# Substitutions in a minibinder against a bacterial phosphoesterase

Target, a bacterial calcineurin-like phosphoesterase domain-containing protein: MTLRTETWYTSDLHIGHRLVANLRGFAETTDHDAEIAERWDRLVGDNDVVWVLGDISGGGRSSQLRALAWLADRPGTKHLVAGNHDGVHPMHVDAHKLLPAYLQTFASVQQSARRKLAGHYILLSHFPYLDADQQDVRDARFNQWKMADLGAWLLHGHIHSSRRLAGRTIHVGLDAWGLSPVSLNVIAELIQKDRTDVAGDN

Starting binder, 76 residues: MRFKIDVPDDKETQLISAQFWKDKDGNIMARPIFRLKDKKTGKVVGLIEQSGILQVLDDGTNIVKNPKTTIYDDNN

Predicted complex (target, then binder):
């Protein structure tokens, strides 16, 4: 019998974040956080790998420490692709201060990664690809950290919408996936369906 | 996050990524990657990757101790 390791992708957990919990329909953050934990714990095995594509909390030292403790109670080996709310992202001058705490919970911390999946090299980022036509000044401040779109498949978070797929980008944030992490197999199926979707069916 | 890296006076660097992890002894490891730019022209002339133990100086500046360094440039 061979033990199998599964890989999962998620983002924008916003543990303990009242505004985001309210937007997700929860009056209390404790109920929000418990619901996400229940879905994670039911799906993710102890030997699995989870890539968290950023924004574990709403930011701030105490909120980040509580989110890290929450994550430490979740099964799986965790890797962080940092987002703008994660104090360890290099966009923050003092990112070094929280790095030791993050590395007690995460096996690694980075701002981008590349994985091989279903015959493709797939990029990981908290942010979607750079859009030169973007007019939102608040979001444009992150443009230095967005990758250029050169045709690769991208898994990302950040946008907090229900949209799962746009072009060769797959949004893995909780808001698009019923507050659950997304399995590698589901990602692979999306990529394969895009390649074989013909005849203009809608 | 600021990194200090020794380069010639006519060059400057820009951090473009950094990976962090812990080794088996509990050291925080870092692998930053920098664009190398000519100060006068602003042109990117290469990339520098370092790997090693992260040290944070008193002013919050990060360095890699005794780094393994790889340089990528456009020779030829």
């Amino acid at each position: 019998m061979t033990l199998r390791t599964e890989t999962w992708y998620t983002s924008d957990l916003h543990i303990g974040h009242r505004l985001v919990a309210n937007l997700r329909g929860f009056a209390e953050t404790t109920d929000h956080d418990a619901e996400i934990a229940e879905r994670w714990d039911r799906l993710v095995g102890d030997n699995d790998v989870v890539w968290v594509l950023g924004d574990i909390s709403g930011g701030g030292r105490s909120s980040q420490l509580r989110a890290l403790a929450w994550l430490a109670d979740r099964p799986g080996t965790k890797h962080l692709v940092a987002g703008n709310h994660d104090g360890v992202h290099p966009m923050h001058v003092d990112a070094h201060k929280l790095l030791p705490a993050y590395l007690q919970t995460f096996a690694s911390v980075q701002q981008s990664a590349r994985r091989k999946l279903a015959g493709h090299y797939i990029l990981l980022s908290h942010f979607p690809y750079l859009d030169a036509d973007q007019q939102d000044v608040r979001d444009a401040r992150f443009n230095q950290w967005k990758m250029a779109d050169l045709g690769a498949w991208l898994l990302h978070g950040h946008i907090h919408s229900s949209r799962r797929l746009a072009g060769r980008t797959i949004h893995v944030g909780l808001d698009a996936w019923g507050l659950s992490p997304v399995s590698l197999n589901v990602i692979a199926e999306l990529i394969q369906k895009d390649r074989t979707d013909v005849a203009g069916d809608n | 996050m600021r990194f200090k890296i020794d380069v010639p006076d006519d060059k400057e660097t820009q951090l473009i990524s950094a990976q962090f992890w812990k080794d088996k002894d509990g050291n925080i490891m870092a692998r930053p990657i920098f664009r190398l730019k000519d100060k006068k022209t602003g042109k990117v002339v290469g990339l520098i990757e370092q790997s090693g133990i992260l040290q944070v100086l008193d002013d919050g500046t990060n360095i890699v101790k005794n780094p393994k360094t790889t340089i990528y440039d456009d020779n030829n």

The site on the target includes a loop around Pro90, a helical surface from Ala95 to Gln104, a loop from Ala107 to Gln111, and Ser112, Gln144 and Trp145. The binder meets it with its N-terminus and β-strands, the first of which pairs with the backbone of target Val109. All structures and outcomes here are computed, and none has been measured.

Every substitution is in the binder, and each design is compared with the running best, initially the starting sequence.

## p.Trp21Gly/p.Asn62Leu

Q: Binder Trp21, in the first strand, rests on target Ser108, while Asn62, in the fourth, grazes target His96. What happens with glycine and leucine, respectively?

A: The design ranks lower and has no reliable pose. Glycine removes the ring and may loosen the strand, but the two effects cannot be separated.

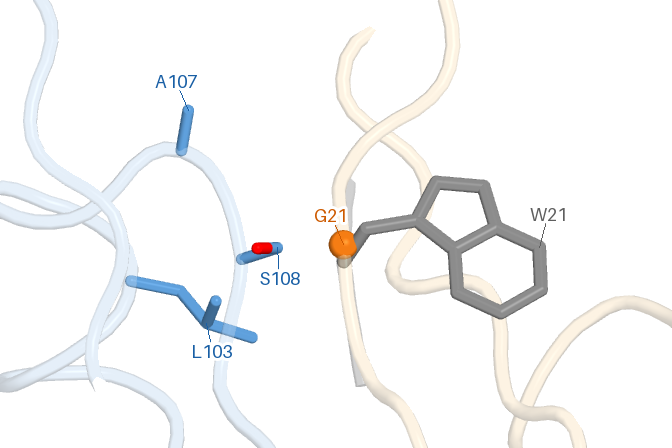
Close-up of p.Trp21Gly near target Leu103, Ala107 and Ser108, with the old side chain gray, the new orange and target residues blue. Here and below, any dashes link polar atoms that lie close in one sampled model; the discussion ignores those that don't recur across predictions.

## p.Leu15Met/p.Gln19Asp

Q: In the first strand, Leu15 brushes target Pro90, and Gln19 packs and hydrogen-bonds with target Gln110. How do methionine and aspartate fare?

A: The pair is predicted to weaken binding greatly, leaving the placement uncertain. Short, negative aspartate may suit Gln110 poorly, though methionine could also be responsible.

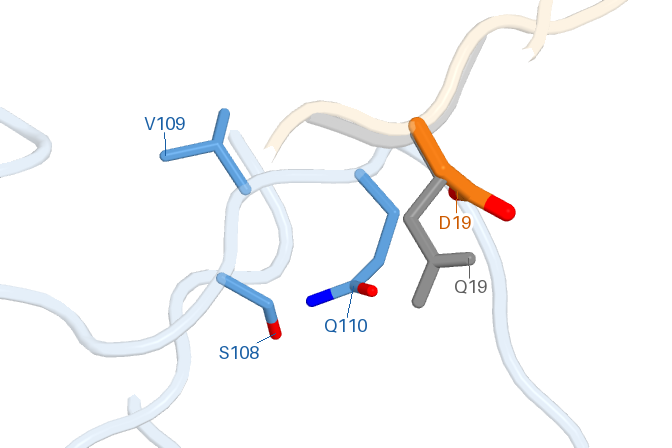
p.Gln19Asp overlaid on the earlier pose, beside target Ser108, Val109 and Gln110.

## p.Ile28Leu

Q: Ile28, in the second strand, lies against target Pro100 and Leu103. Does its isomer behave differently?

A: Leucine ranks far lower, with no dependable pose. Isoleucine branches at the β-carbon, which suits strands and probably fits this helical surface more closely.

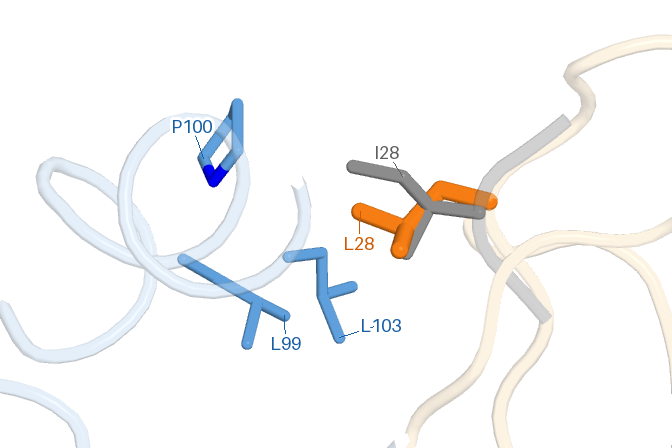
p.Ile28Leu overlaid on the earlier pose, with target Leu99, Pro100 and Leu103.

## p.Gln19Arg

Q: Gln19 packs and hydrogen-bonds with target Gln110. What does a longer, positive side chain do?

A: Arginine is predicted to strengthen binding and joins the running best. It keeps both interactions, and binder Leu15 now packs on target Pro90. Its reach or charge may help seat the strand.

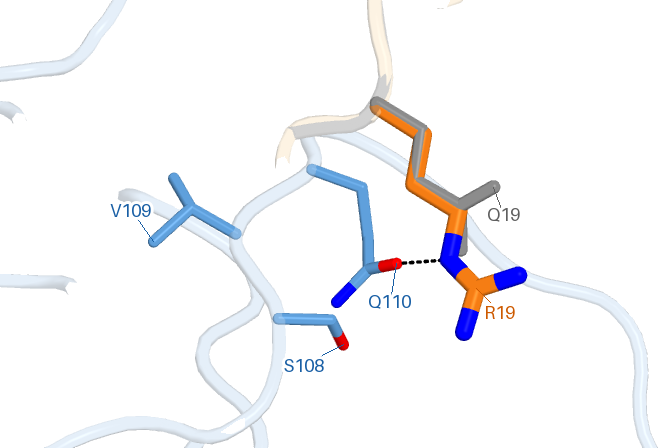
p.Gln19Arg beside target Ser108, Val109 and Gln110.

## p.Lys22Tyr

Q: Lys22, in the first strand, leans on target Leu103. How does an aromatic ring compare?

A: Tyrosine is computed to be strongly unfavorable, and no clear pose emerges. Lysine's flexible hydrocarbon stem may lie along Leu103 in a way a rigid ring cannot.

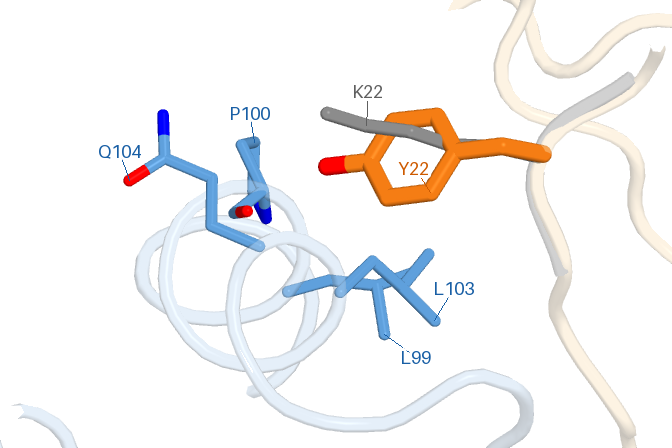
p.Lys22Tyr overlaid on the earlier pose, near target Leu99, Pro100, Leu103 and Gln104.

## p.Phe20Trp

Q: Phe20 packs against target Leu99 and Val109, and its backbone pairs with Val109. What follows from enlarging the ring?

A: The design ranks much lower and cannot be placed reliably. Tryptophan plausibly crowds this hydrophobic patch and disturbs the backbone pairing.

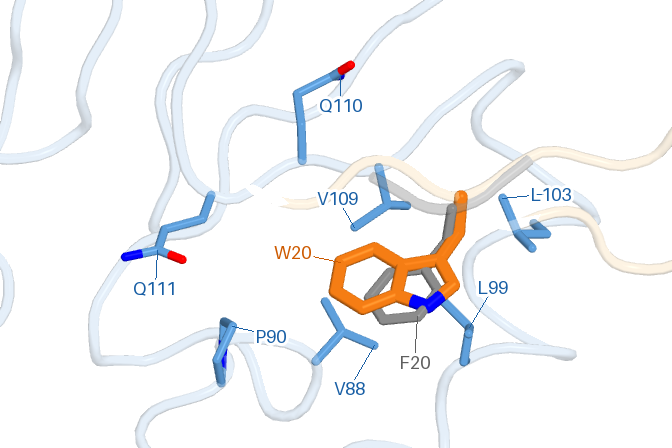
p.Phe20Trp among target Val88, Pro90, Leu99, Leu103, Val109, Gln110 and Gln111.

## p.Ile16Leu/p.Ala18Asn

Q: In the first strand, Ile16 just reaches target Trp145, and Ala18's backbone hydrogen-bonds to target Gln111. What do leucine and asparagine bring?

A: Together they are predicted to weaken binding sharply, and the pose is unresolved. Asparagine might crowd Gln111, or leucine might support the strand less well. Neither is tested alone.

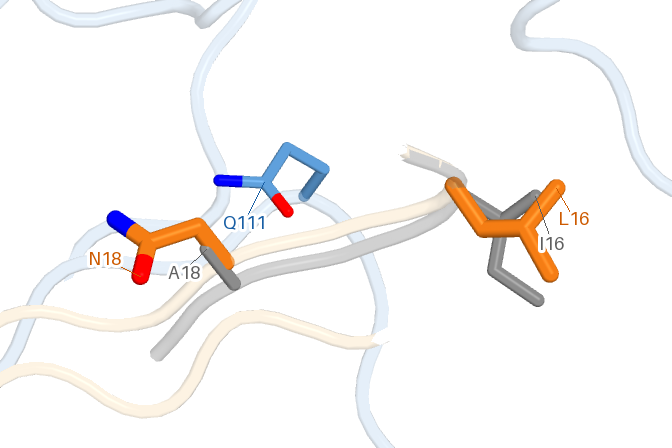
p.Ile16Leu/p.Ala18Asn overlaid on the earlier pose, with target Gln111.

## p.Arg19Lys

Q: Arg19 packs and hydrogen-bonds with target Gln110. Does the kind of positive group matter?

A: Lysine ranks about level, and arginine stays. The packing survives without the hydrogen bond, suggesting that a long, positive side chain counts for more than that bond.

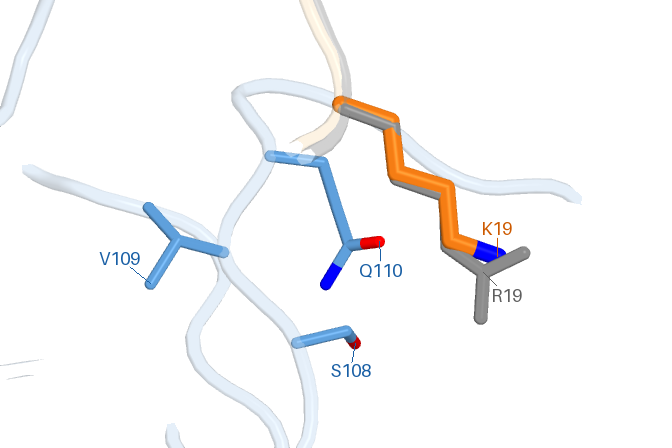
p.Arg19Lys beside target Ser108, Val109 and Gln110.

## p.Phe20Tyr

Q: Phe20 sits against target Leu99 and Val109. What is the effect of adding a hydroxyl?

A: It is computed to be highly unfavorable, with no trustworthy pose. The hydroxyl adds length and polarity, so, like tryptophan, tyrosine may exceed what this nonpolar patch accepts.

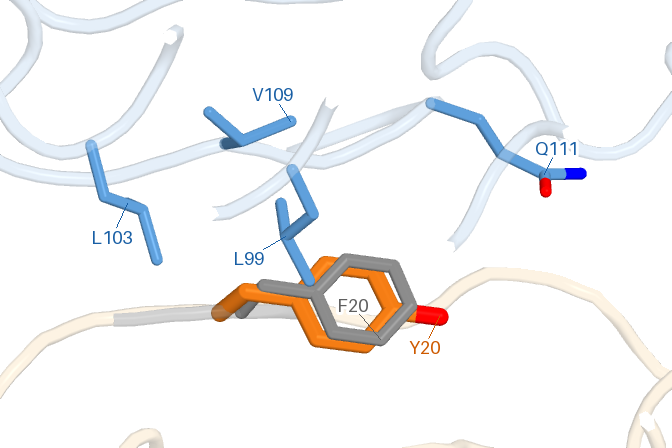
p.Phe20Tyr with target Leu99, Leu103, Val109 and Gln111.

## p.Met1Val

Q: Met1, in the N-terminal loop, makes backbone hydrogen bonds with target Pro90 and His92 and packs on Pro90, Ala95 and His96. How does valine compare?

A: Valine ranks far lower, and its placement is uncertain. Short and branched, it probably cannot span the surface that methionine covers while keeping the backbone bonds.

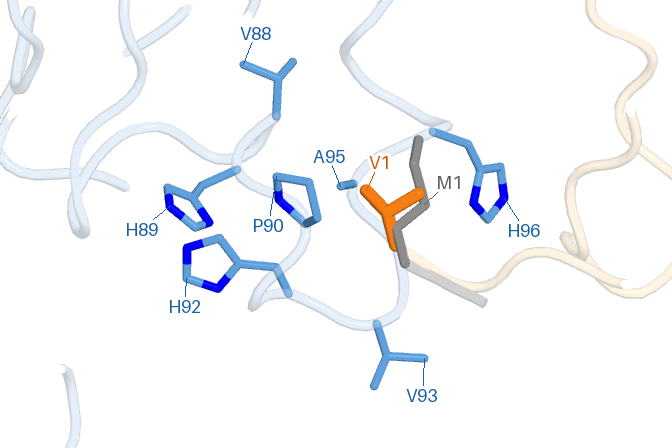
p.Met1Val overlaid on the earlier pose, among target Val88, His89, Pro90, His92, Val93, Ala95 and His96.

## p.Gln14Glu

Q: Gln14, in the first strand, lightly touches target Gln144. What happens when its amide becomes a carboxylate?

A: The substitution is predicted to weaken binding, even though glutamate gains a hydrogen bond to Gln144. The contacts do not explain this. Stripping water from the charge may cost more than the bond returns.

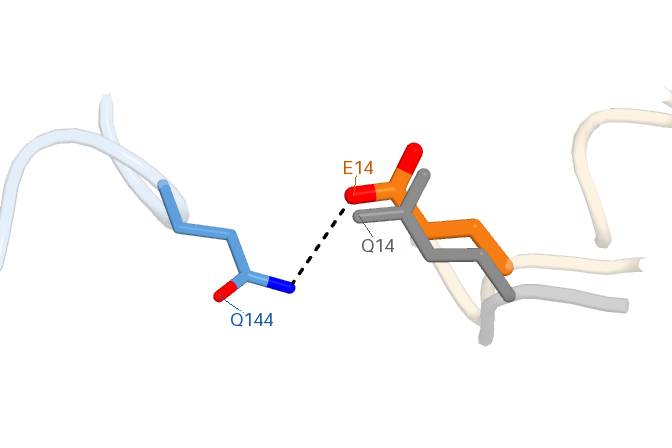
p.Gln14Glu beside target Gln144.

## p.Arg2Leu

Q: Arg2, in the N-terminal loop, skims target Val93. How does hydrophobic leucine do there?

A: The design ranks much lower and lacks a reliable pose. So faint a contact does not explain the drop. Arginine's charge, or its influence on the loop, may matter.

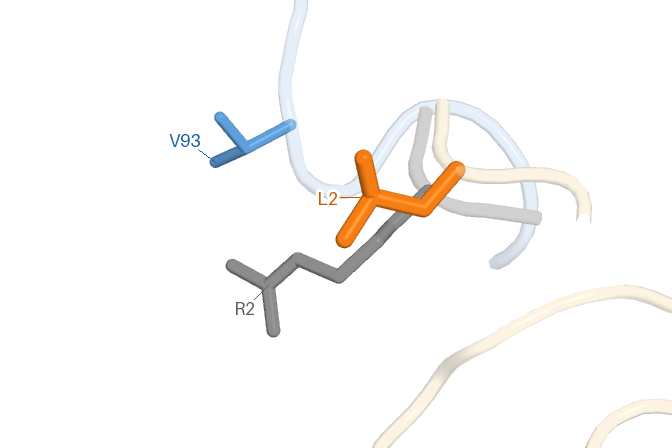
p.Arg2Leu beside target Val93.

## p.Arg2His/p.Phe20Tyr

Q: Arg2 grazes target Val93, and Phe20 packs on target Leu99 and Val109. What results from combining histidine and tyrosine?

A: The combination is computed to be strongly unfavorable, with no clear pose. Tyrosine alone already causes a large drop, so histidine's own effect remains unknown.

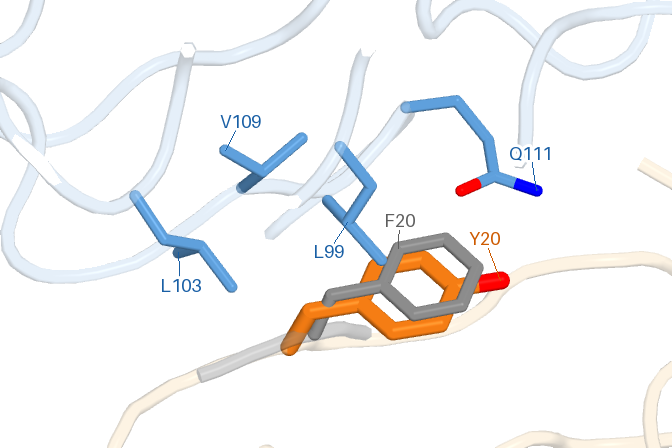
p.Phe20Tyr near target Leu99, Leu103, Val109 and Gln111.

## p.Asn62Asp

Q: Asn62 sits at the edge of contact with target His96. What does a negative charge change?

A: Predicted binding is essentially unchanged, and asparagine stays. Aspartate hydrogen-bonds to His96, and binder Ile28 adds packing on target Leu99, but the cost of desolvating a carboxylate may offset these gains.

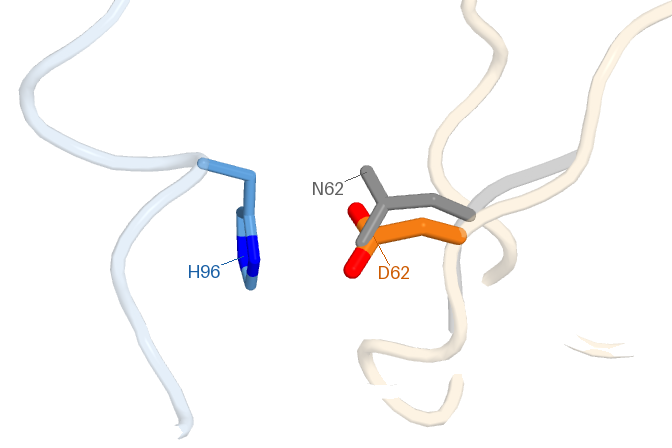
p.Asn62Asp beside target His96.

## p.Ser17Thr

Q: Ser17, in the first strand, makes only glancing contact with target Gln111. What does an extra methyl group do?

A: Threonine ranks higher and enters the running best, alongside Arg19. It hydrogen-bonds to target Gln111 and Ser112. Its β-branch likely steadies the strand and orients the hydroxyl.

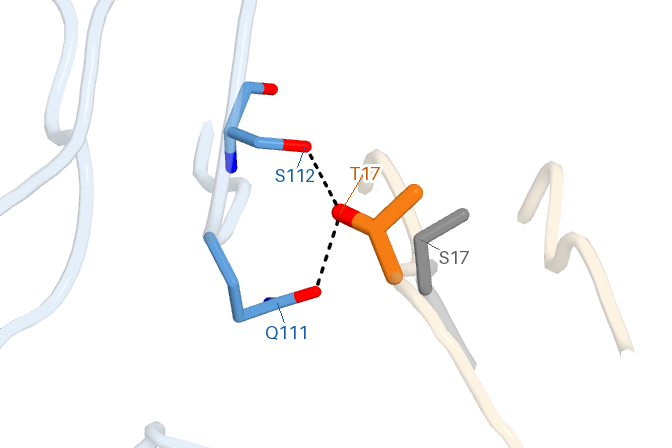
p.Ser17Thr with target Gln111 and Ser112.

## p.Gly46Ala/p.Asn62Val

Q: Gly46, in the third strand, has no consistent target contact, and Asn62 brushes target His96. How do alanine and valine fare?

A: The pair is predicted to strengthen binding greatly, and both are kept. Val62 packs on His96, while Ala46 still makes no lasting contact. Binder Leu15 gains packing on target Trp145 and a backbone hydrogen bond to Gln144. Binder Thr17 loses a hydrogen bond to target Ser112 and gains one to the backbone of Gln111.

Valine may suit the histidine ring, and alanine may stiffen its strand, but neither can be credited alone.

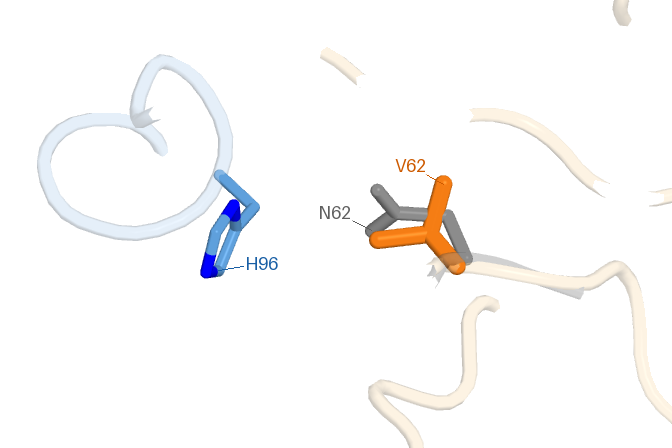
p.Asn62Val beside target His96.

## The resulting binder

The best design overall carries p.Ser17Thr/p.Gln19Arg/p.Gly46Ala/p.Asn62Val. It ranks far higher than the start, and its interface is predicted with confidence.

Its sequence: MRFKIDVPDDKETQLITARFWKDKDGNIMARPIFRLKDKKTGKVVALIEQSGILQVLDDGTVIVKNPKTTIYDDNN

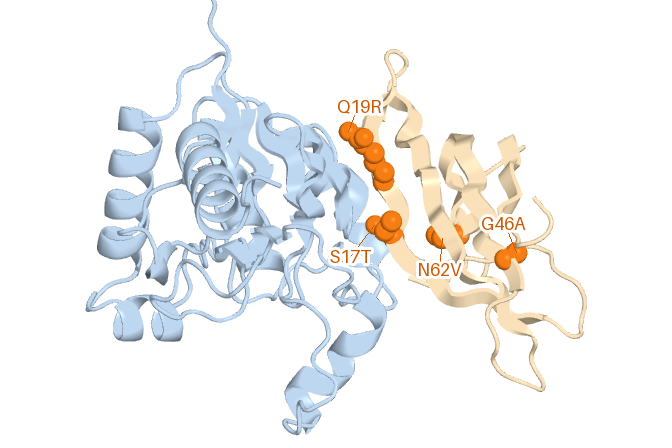
The whole final complex, with the target pale blue, the binder pale orange and side chains that differ from the start as orange spheres.

## What does this target want from a binder?

The predictions favor a strand that pairs with target Val109 and presents phenylalanine at binder position 20 to target Leu99 and Val109. Along that strand, they favor threonine at 17 for target Gln111 and Ser112, and a long, positive side chain at 19 for Gln110. Binder Leu15, Ala18 and Trp21 add contacts, though none is varied alone.

Across the target's Pro90 loop and adjoining helix, the predictions favor closely fitted hydrocarbon: binder Met1 against Pro90, Ala95 and His96, Ile28 against Leu99, Pro100 and Leu103, and the stem of Lys22 against Leu103. Binder Val56 and Val62 cover target His96, with Val62 supported only in combination with Ala46.

They argue against larger or more polar rings at binder position 20, tyrosine at 22, valine at 1, leucine at 2 or 28, and glutamate at 14. An added hydrogen bond is not enough on its own, since both acidic substitutions that make one bring no predicted gain.